Student: A tryptophan lies on a strand of our target, a lipoprotein from Gammaproteobacteria, and a nanobody is modelled against it.

The target is: MKKLLAVCVIGLASFLSGCGDDGIYGSYVNKQYGVKLDVQKDVIKFRDSVFTVKEWDESKKPVYIARTQNKDLGSWTFKIEKVKQGVVYQGAVFEKD

The starting nanobody is: QVQLVETGGGLVQPGGSLRLSCAASGFTFSDYDFGWARQVPGKGLEWVSYIASDGQSLYQSSVKGRFTISRDNAKSTVYLQMNSLKPEDTAVYYCARGLGNFPSFGVLSEYDYWGQGTQVTVSS

Here is the predicted structure of the unmutated complex.
Amino acid sequence: MKKLLAVCVIGLASFLSGCGDDGIYGSYVNKQYGVKLDVQKDVIKFRDSVFTVKEWDESKKPVYIARTQNKDLGSWTFKIEKVKQGVVYQGAVFEKD
Amino acid sequence: QVQLVETGGGLVQPGGSLRLSCAASGFTFSDYDFGWARQVPGKGLEWVSYIASDGQSLYQSSVKGRFTISRDNAKSTVYLQMNSLKPEDTAVYYCARGLGNFPSFGVLSEYDYWGQGTQVTVSS
Repeated sequence: MKKLLAVCVIGLASFLSGCGDDGIYGSYVNKQYGVKLDVQKDVIKFRDSVFTVKEWDESKKPVYIARTQNKDLGSWTFKIEKVKQGVVYQGAVFEKD
Repeated sequence: QVQLVETGGGLVQPGGSLRLSCAASGFTFSDYDFGWARQVPGKGLEWVSYIASDGQSLYQSSVKGRFTISRDNAKSTVYLQMNSLKPEDTAVYYCARGLGNFPSFGVLSEYDYWGQGTQVTVSS
């Protein structure tokens, strides 16, 4: 099997679906304000709040859209853009932690 | 100069309605998130509602279903429609501007400018 740069990254999903970005899941920090954003398949944590993910829409990459629910705050839609250094959320850069 | 001016408070009977307005000036209104908070007599400040620049909104559980936050970018104004008012809703209501870089939600320290407040009194 010949190596293609686009296949290649690392991690399981890359072998099956070809190359793309690393996906959105990870821990990120905005260094200017010290604010953390933790993105998981089933949960998004932002500051002191935990949001349960009900649905991901990945059809608009590099933008990932999560419809979420927080038991105290209600429904919230996160629109998060994957970039080289991490993600952009609401115009602020969150670097991979 | 950033200014937020609340109007629309007053005295109302239980079960009544009021609409608060928050007129904003001195900045690009459409770039910012906004919230309402209230100060109940003898108590601390309590977050009430939040609206993002994209129009998404959140509510404290005690007001959900009774209060509606909205914004009119053309008029640079935030509104709080308060229905089915209860004596517990008696407070000074403040409009506040978020930081604009990410959602403030119910985190009061994430609001950088505050209005002078408008009194709402719900009494028989």

Tutor: Every structure and effect here is computed, not measured. Numbering runs sequentially along each chain, without an antibody scheme. Each candidate mutates the reference, the best binder so far.

Student: Binder Gly106, in CDR3, has no steady target contact. Is Gly106Tyr predicted to bind more strongly?

Tutor: Yes, and it becomes the reference. The tyrosine rests against target Arg47 and Leu73 and hydrogen-bonds to Ser49 and the Asp48 backbone, probably filling empty space. Hydrogen bonds also appear to the backbone of target Lys71 and Leu73.

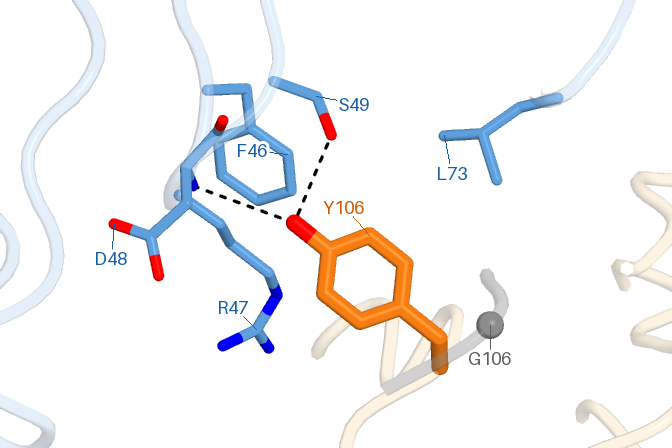
Gly106Tyr, old residue gray and new orange, with target Arg47, Asp48, Ser49 and Leu73 in blue. These views use one predicted model apiece and draw its polar contacts as dashes; the text follows the consensus of the predictions, so the two can differ.

Student: Binder Asn101 grazes target Tyr33 and Gln90 through Ala92. True or false: Asn101His boosts affinity.

Tutor: False; predicted affinity goes down. Histidine hydrogen-bonds to target Tyr33, but the bonds to the Asp48, Lys71 and Leu73 backbones disappear, apparently a poor trade.

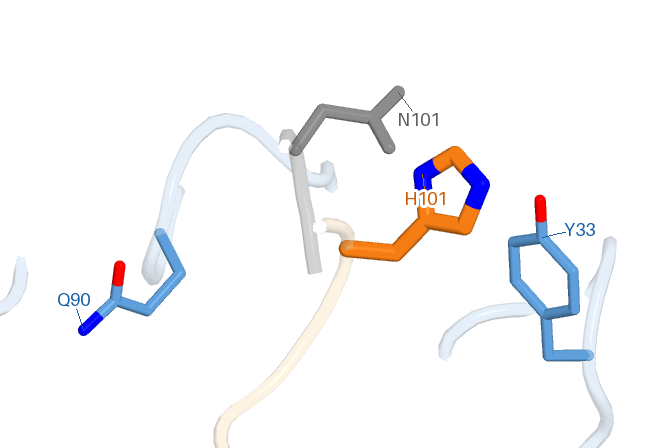
Asn101His beside target Tyr33 and Gln90.

Student: Binder Val107 leans on target Arg47. Does the binder attach better after Val107Gln?

Tutor: No, it is predicted to attach less well. Glutamine hydrogen-bonds to target Asp48, which may not repay losing the valine's packing and the bonds to the Asp48 and Lys71 backbones.

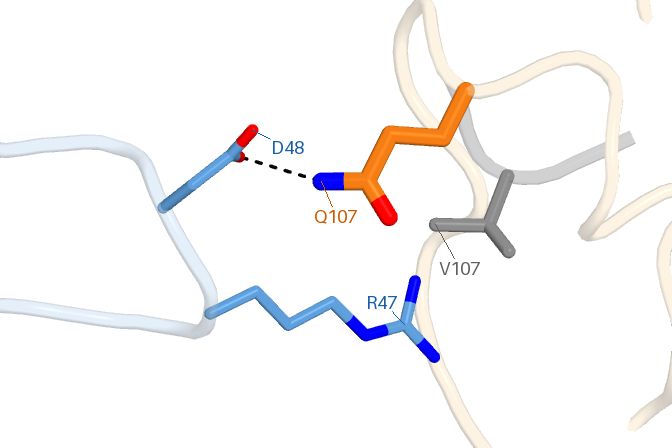
Val107Gln beside target Arg47 and Asp48.

Student: Binder Tyr59, in CDR2, bonds backbone to backbone with target Leu73, while binder Asn101 skims target Tyr33. How does affinity change with Tyr59Phe/Asn101Leu?

Tutor: Predicted affinity falls. That backbone bond survives and the new leucine meets target Tyr33, but binder Leu99 loses that ring and binder Tyr106 its bond to target Asp48. Neither mutation can be blamed alone.

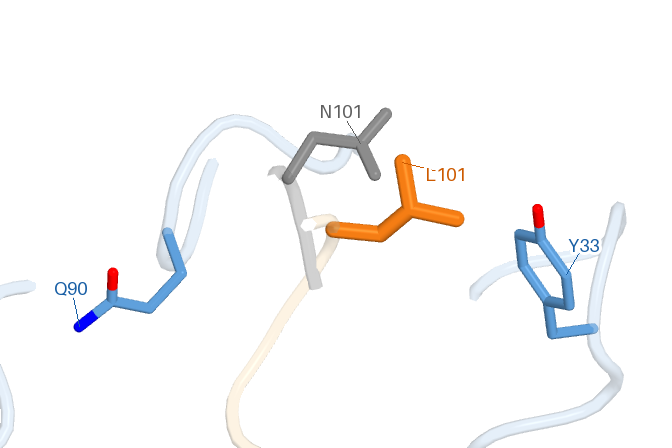
Asn101Leu beside target Tyr33 and Gln90.

Student: Binder Asp54, in CDR2, only brushes target Lys79. Is Asp54Gln a stronger binder?

Tutor: No, it is predicted to be far weaker, with no reliable placement on the target. A negative charge near the lysine may matter, but so faint a contact explains little.

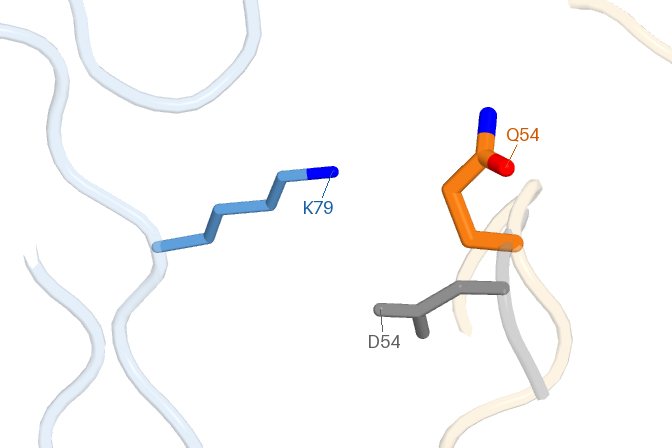
Asp54Gln near target Lys79.

Student: Binder Gln56 lies against target Trp76 and Thr77, bonding to the latter's backbone. Binder Phe105 touches target Phe46, Phe51 and Trp76. True or false: Gln56Val/Phe105Met raises affinity.

Tutor: False; predicted affinity drops sharply, and no dependable pose emerges. Valine's side chain cannot hydrogen-bond and methionine has no aromatic ring, so either could be responsible.

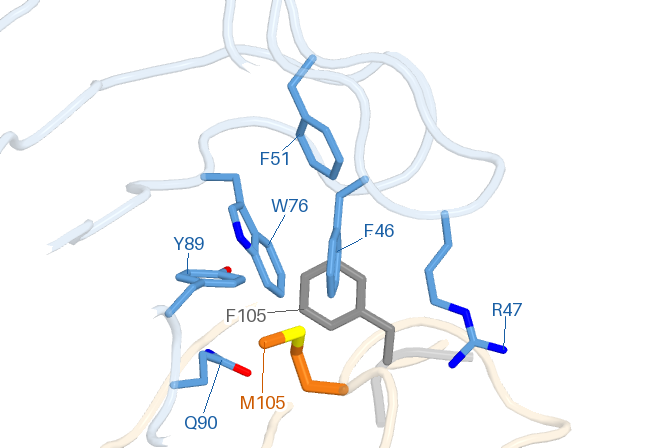
Phe105Met among target Phe46, Phe51 and Trp76.

Student: Binder Tyr50, in CDR2, sits against target Trp76. Could you say whether Tyr50Leu attaches better?

Tutor: Yes, it is predicted to, and it becomes the reference. Leucine still touches Trp76. A smaller nonpolar side chain may fit more comfortably, though the unchanged contacts don't establish why.

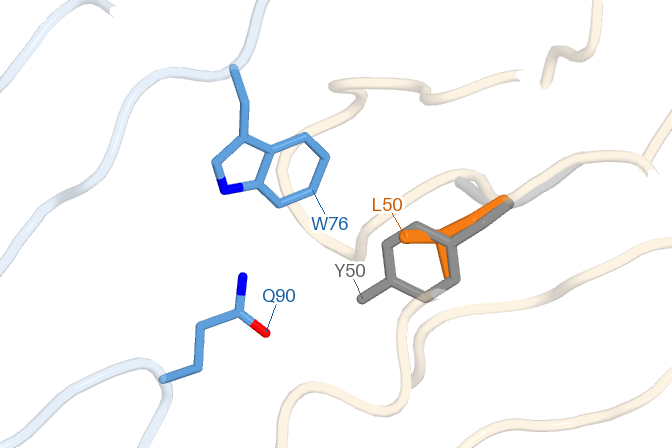
Tyr50Leu beside target Trp76 and Gln90.

Student: Binder Gln56 holds target Trp76 and Thr77, and binder Leu58 touches target Leu73 and Trp76. Describe the effect of Gln56Val/Leu58Phe.

Tutor: Predicted affinity falls steeply, leaving no trustworthy pose. Both candidates containing Gln56Val fare badly, which casts suspicion on it, though the phenylalanine could also crowd the site.

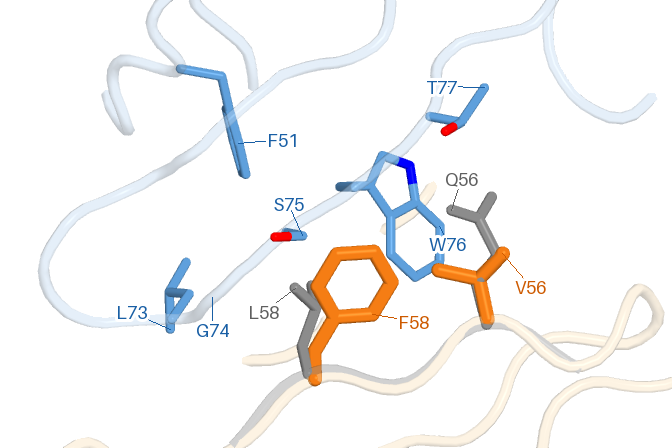
Gln56Val/Leu58Phe laid onto the earlier pose, with target Leu73, Trp76 and Thr77.

Student: In CDR3, binder Ser104 grazes target Arg47, and binder Glu110 forms a salt bridge with it. Is Ser104Ala/Glu110Asp stronger than the reference?

Tutor: Yes, stronger in the prediction, so both mutations carry forward. Alanine makes no steady contact, and aspartate keeps the bridge. Binder Asn101 gains a hydrogen bond to target Tyr33, and binder Phe102 packs against target Phe46. The loop may settle better, through either mutation or both.

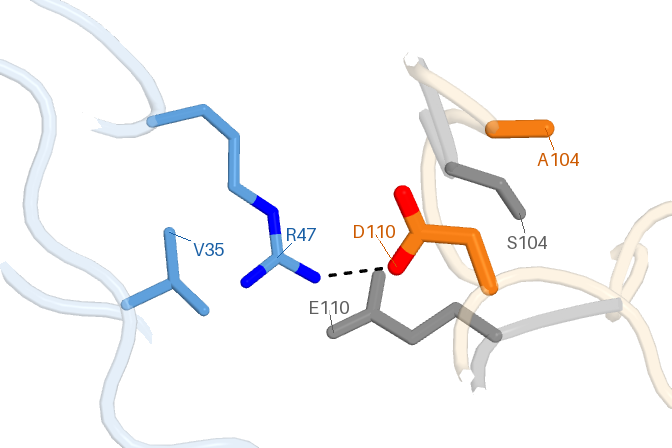
Ser104Ala/Glu110Asp with target Val35 and Arg47.

Student: Binder Pro103 nestles against target Phe46, Tyr89 and Gln90. True or false: Pro103Trp boosts affinity.

Tutor: False; predicted affinity goes far down. Tryptophan touches the same residues, but the contacts just gained by binder Asn101 and Phe102 vanish. Proline's compact, rigid ring probably positions those neighbours.

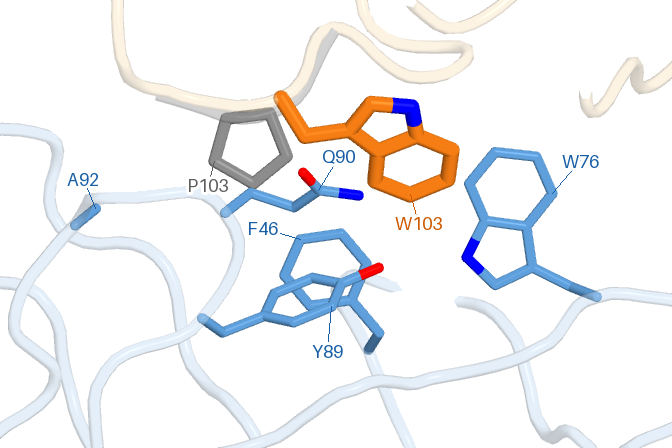
Pro103Trp among target Phe46, Tyr89 and Gln90.

Student: Binder Phe102 sits among target Asn30, Tyr33, Val35, Phe46, Ala92 and Phe94. Does Phe102Asn improve attachment?

Tutor: No, modelled attachment is much poorer. Asparagine retains only target Tyr33, and binder Tyr106 and Val107 lose their packing against target Arg47. This largely hydrophobic pocket seems to need a large nonpolar occupant.

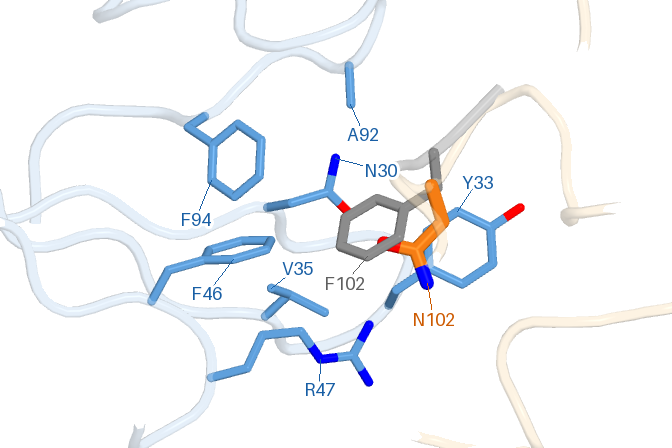
Phe102Asn among target Tyr33, Val35, Phe46 and Phe94.

Student: Binder Ser57 skims target Ser75 and Trp76, while binder Phe105 contacts target Phe46, Arg47, Phe51 and Trp76. What does Ser57Asp/Phe105Glu do?

Tutor: Predicted affinity falls sharply. Aspartate remains peripheral, and glutamate finds no lasting contact. Replacing a ring with a charge amid aromatics is the likelier cause, although it isn't isolated.

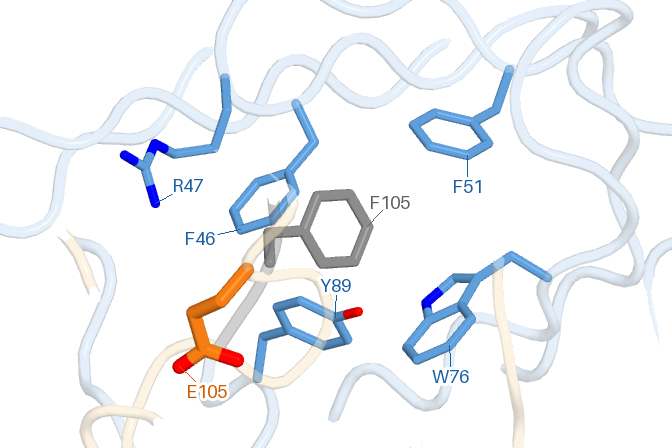
Phe105Glu with target Phe46, Arg47, Phe51 and Trp76.

Student: Binder Asp33, in CDR1, just reaches target Gln90. Is Asp33Glu a stronger binder?

Tutor: No, it is predicted to be weaker. Glutamate's contact is equally faint, and binder Phe102 loses target Phe46. The extra length might disturb CDR3 indirectly.

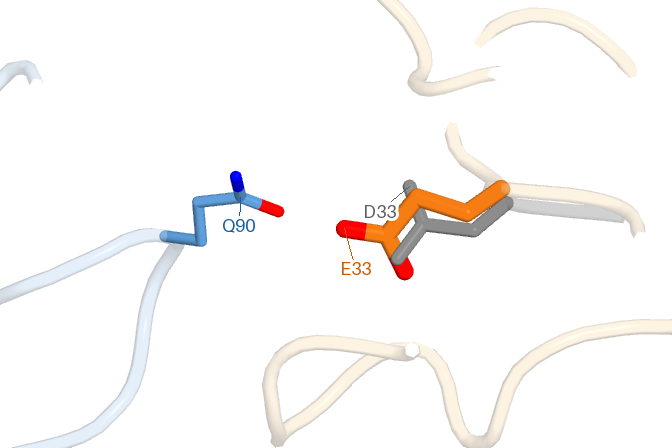
Asp33Glu near target Gln90.

Student: Binder Ser57 lightly touches target Ser75 and Trp76. True or false: Ser57Phe raises affinity.

Tutor: False; predicted affinity stays about level, and the reference is unchanged. The ring merely brushes the same residues, suggesting it finds nothing to fill.

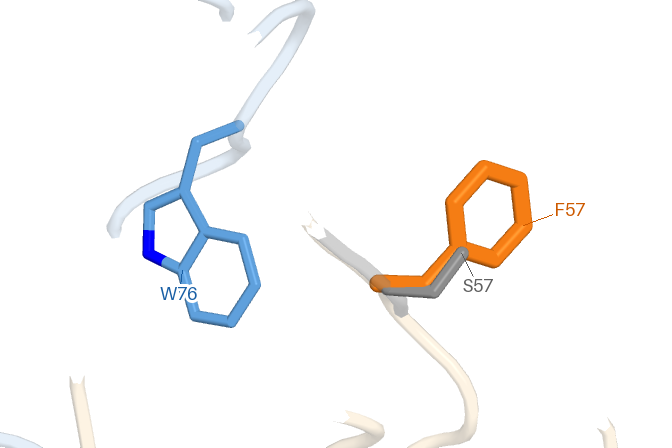
Ser57Phe near target Trp76.

Student: Binder Asn101 hydrogen-bonds to target Tyr33. Binder Tyr106 now packs against target Arg47, Ser49 and Leu73, bonding to Ser49 and the Arg47 backbone. Does Asn101Pro/Tyr106Gly attach better?

Tutor: No, it is expected to attach far less well. Proline touches target Tyr33 without the hydrogen bond, and glycine holds nothing steadily. That fits the tyrosine's earlier benefit, though proline may add to the loss.

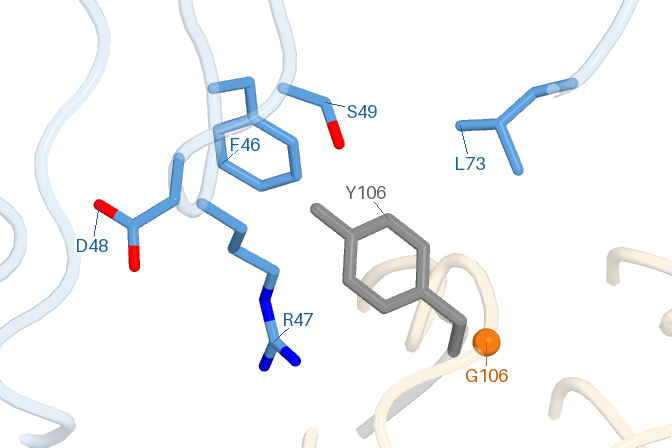
Tyr106Gly with target Arg47, Ser49 and Leu73.

Student: Binder Leu50 rests on target Trp76. Describe the change with Leu50Tyr.

Tutor: Predicted affinity falls a long way. Tyrosine still meets Trp76, but CDR3 loses its hydrogen bond to target Tyr33 and some packing against Phe46 and Ser49. With Ser104Ala/Glu110Asp now present, the bulkier ring may push that loop out of position.

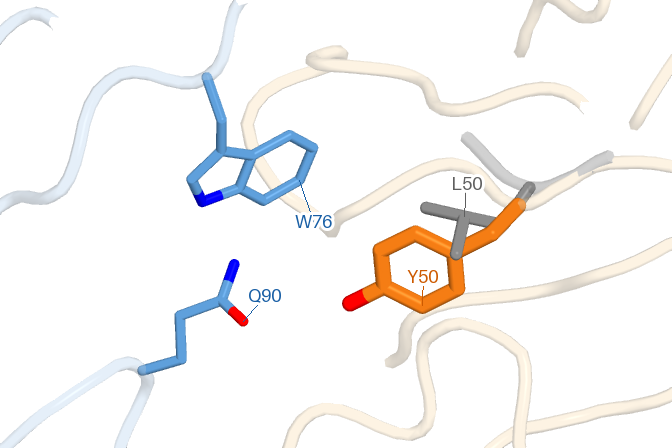
Leu50Tyr beside target Trp76 and Gln90.

Student: Binder Gln56 still lies along target Trp76 and Thr77, with its bond to the backbone. Is Gln56Trp stronger than the reference?

Tutor: No, far weaker by prediction, and its placement is too uncertain to read contacts. This single mutation shows that the position matters, plausibly through glutamine's slim shape and hydrogen bond.

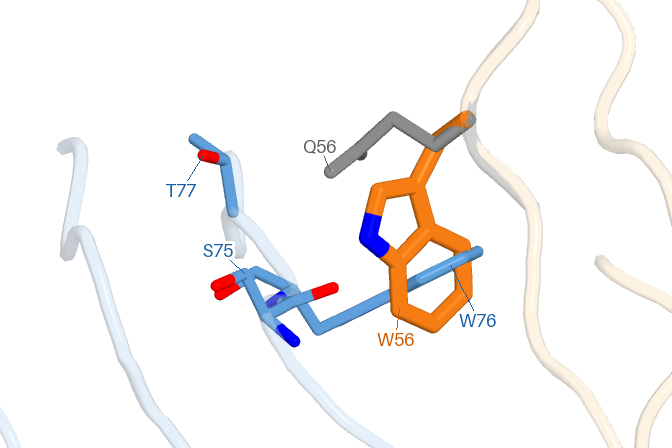
Gln56Trp laid onto the earlier pose, with target Ser75, Trp76 and Thr77.

Student: Binder Asp110 pairs with the charge of target Arg47. True or false: Asp110Trp boosts affinity.

Tutor: False; computed affinity drops greatly. Tryptophan lies against target Val35 and Arg47, but the salt bridge goes, along with other CDR3 contacts to target Tyr33, Arg47 and Ala92. Added bulk apparently cannot replace the charge pair.

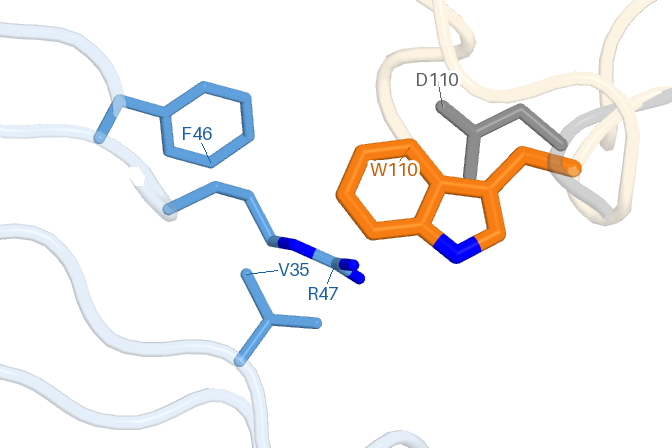
Asp110Trp with target Val35, Phe46 and Arg47.

Student: Binder Tyr106 touches target Leu73 and hydrogen-bonds to Ser49 and the Arg47 backbone. Could you say whether Tyr106Trp attaches better?

Tutor: No, it is predicted to attach less well. Tryptophan keeps the packing and adds target Phe51, which binder Phe105 loses, but makes neither hydrogen bond. Tyrosine probably contributes polar bonding as well as bulk.

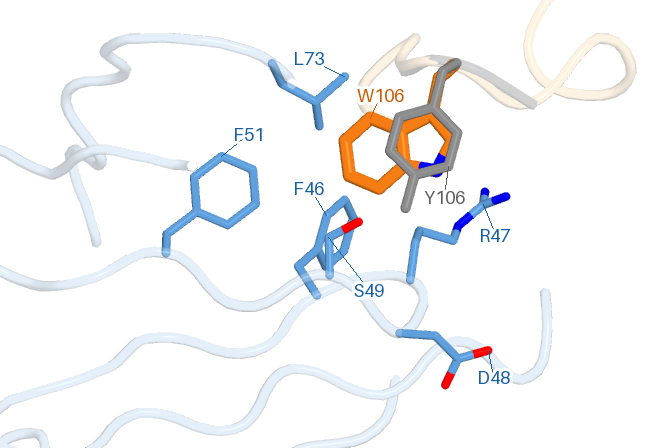
Tyr106Trp among target Arg47, Ser49, Phe51 and Leu73.

Student: Which design is best overall?

Tutor: The one carrying Tyr50Leu/Ser104Ala/Gly106Tyr/Glu110Asp. It is predicted to bind far better than the start, with a confidently modelled interface.

Its sequence is: QVQLVETGGGLVQPGGSLRLSCAASGFTFSDYDFGWARQVPGKGLEWVSLIASDGQSLYQSSVKGRFTISRDNAKSTVYLQMNSLKPEDTAVYYCARGLGNFPAFYVLSDYDYWGQGTQVTVSS

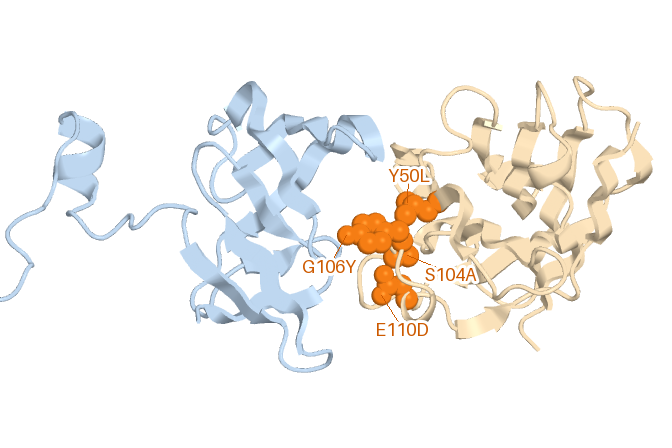
The final complex, target pale blue and binder pale orange, with side chains that differ from the start as orange spheres.

Student: What does this target want from a binder?

Tutor: The predictions favor nonpolar side chains on its aromatic strands, with specific polar bonds around them. In the binder's CDR3, that means Phe102 in the hydrophobic pocket, compact Pro103 beside it, and probably an aromatic ring at 105. Position 106 does best with tyrosine, which both packs and hydrogen-bonds, and 110 with an acid facing target Arg47. Around target Trp76, they favor leucine over tyrosine at binder position 50, and glutamine at 56 reaching the target's Thr77 backbone.

They disfavor polar replacements for the CDR3 phenylalanines, and tryptophan at binder positions 56, 103, 106 or 110. They also favor keeping binder Asn101 and Val107, where new hydrogen bonds come at the expense of existing ones. Even light contacts deserve caution: binder Ser57 tolerates phenylalanine, but the replacements at binder Asp33 and Asp54 both lower predicted affinity.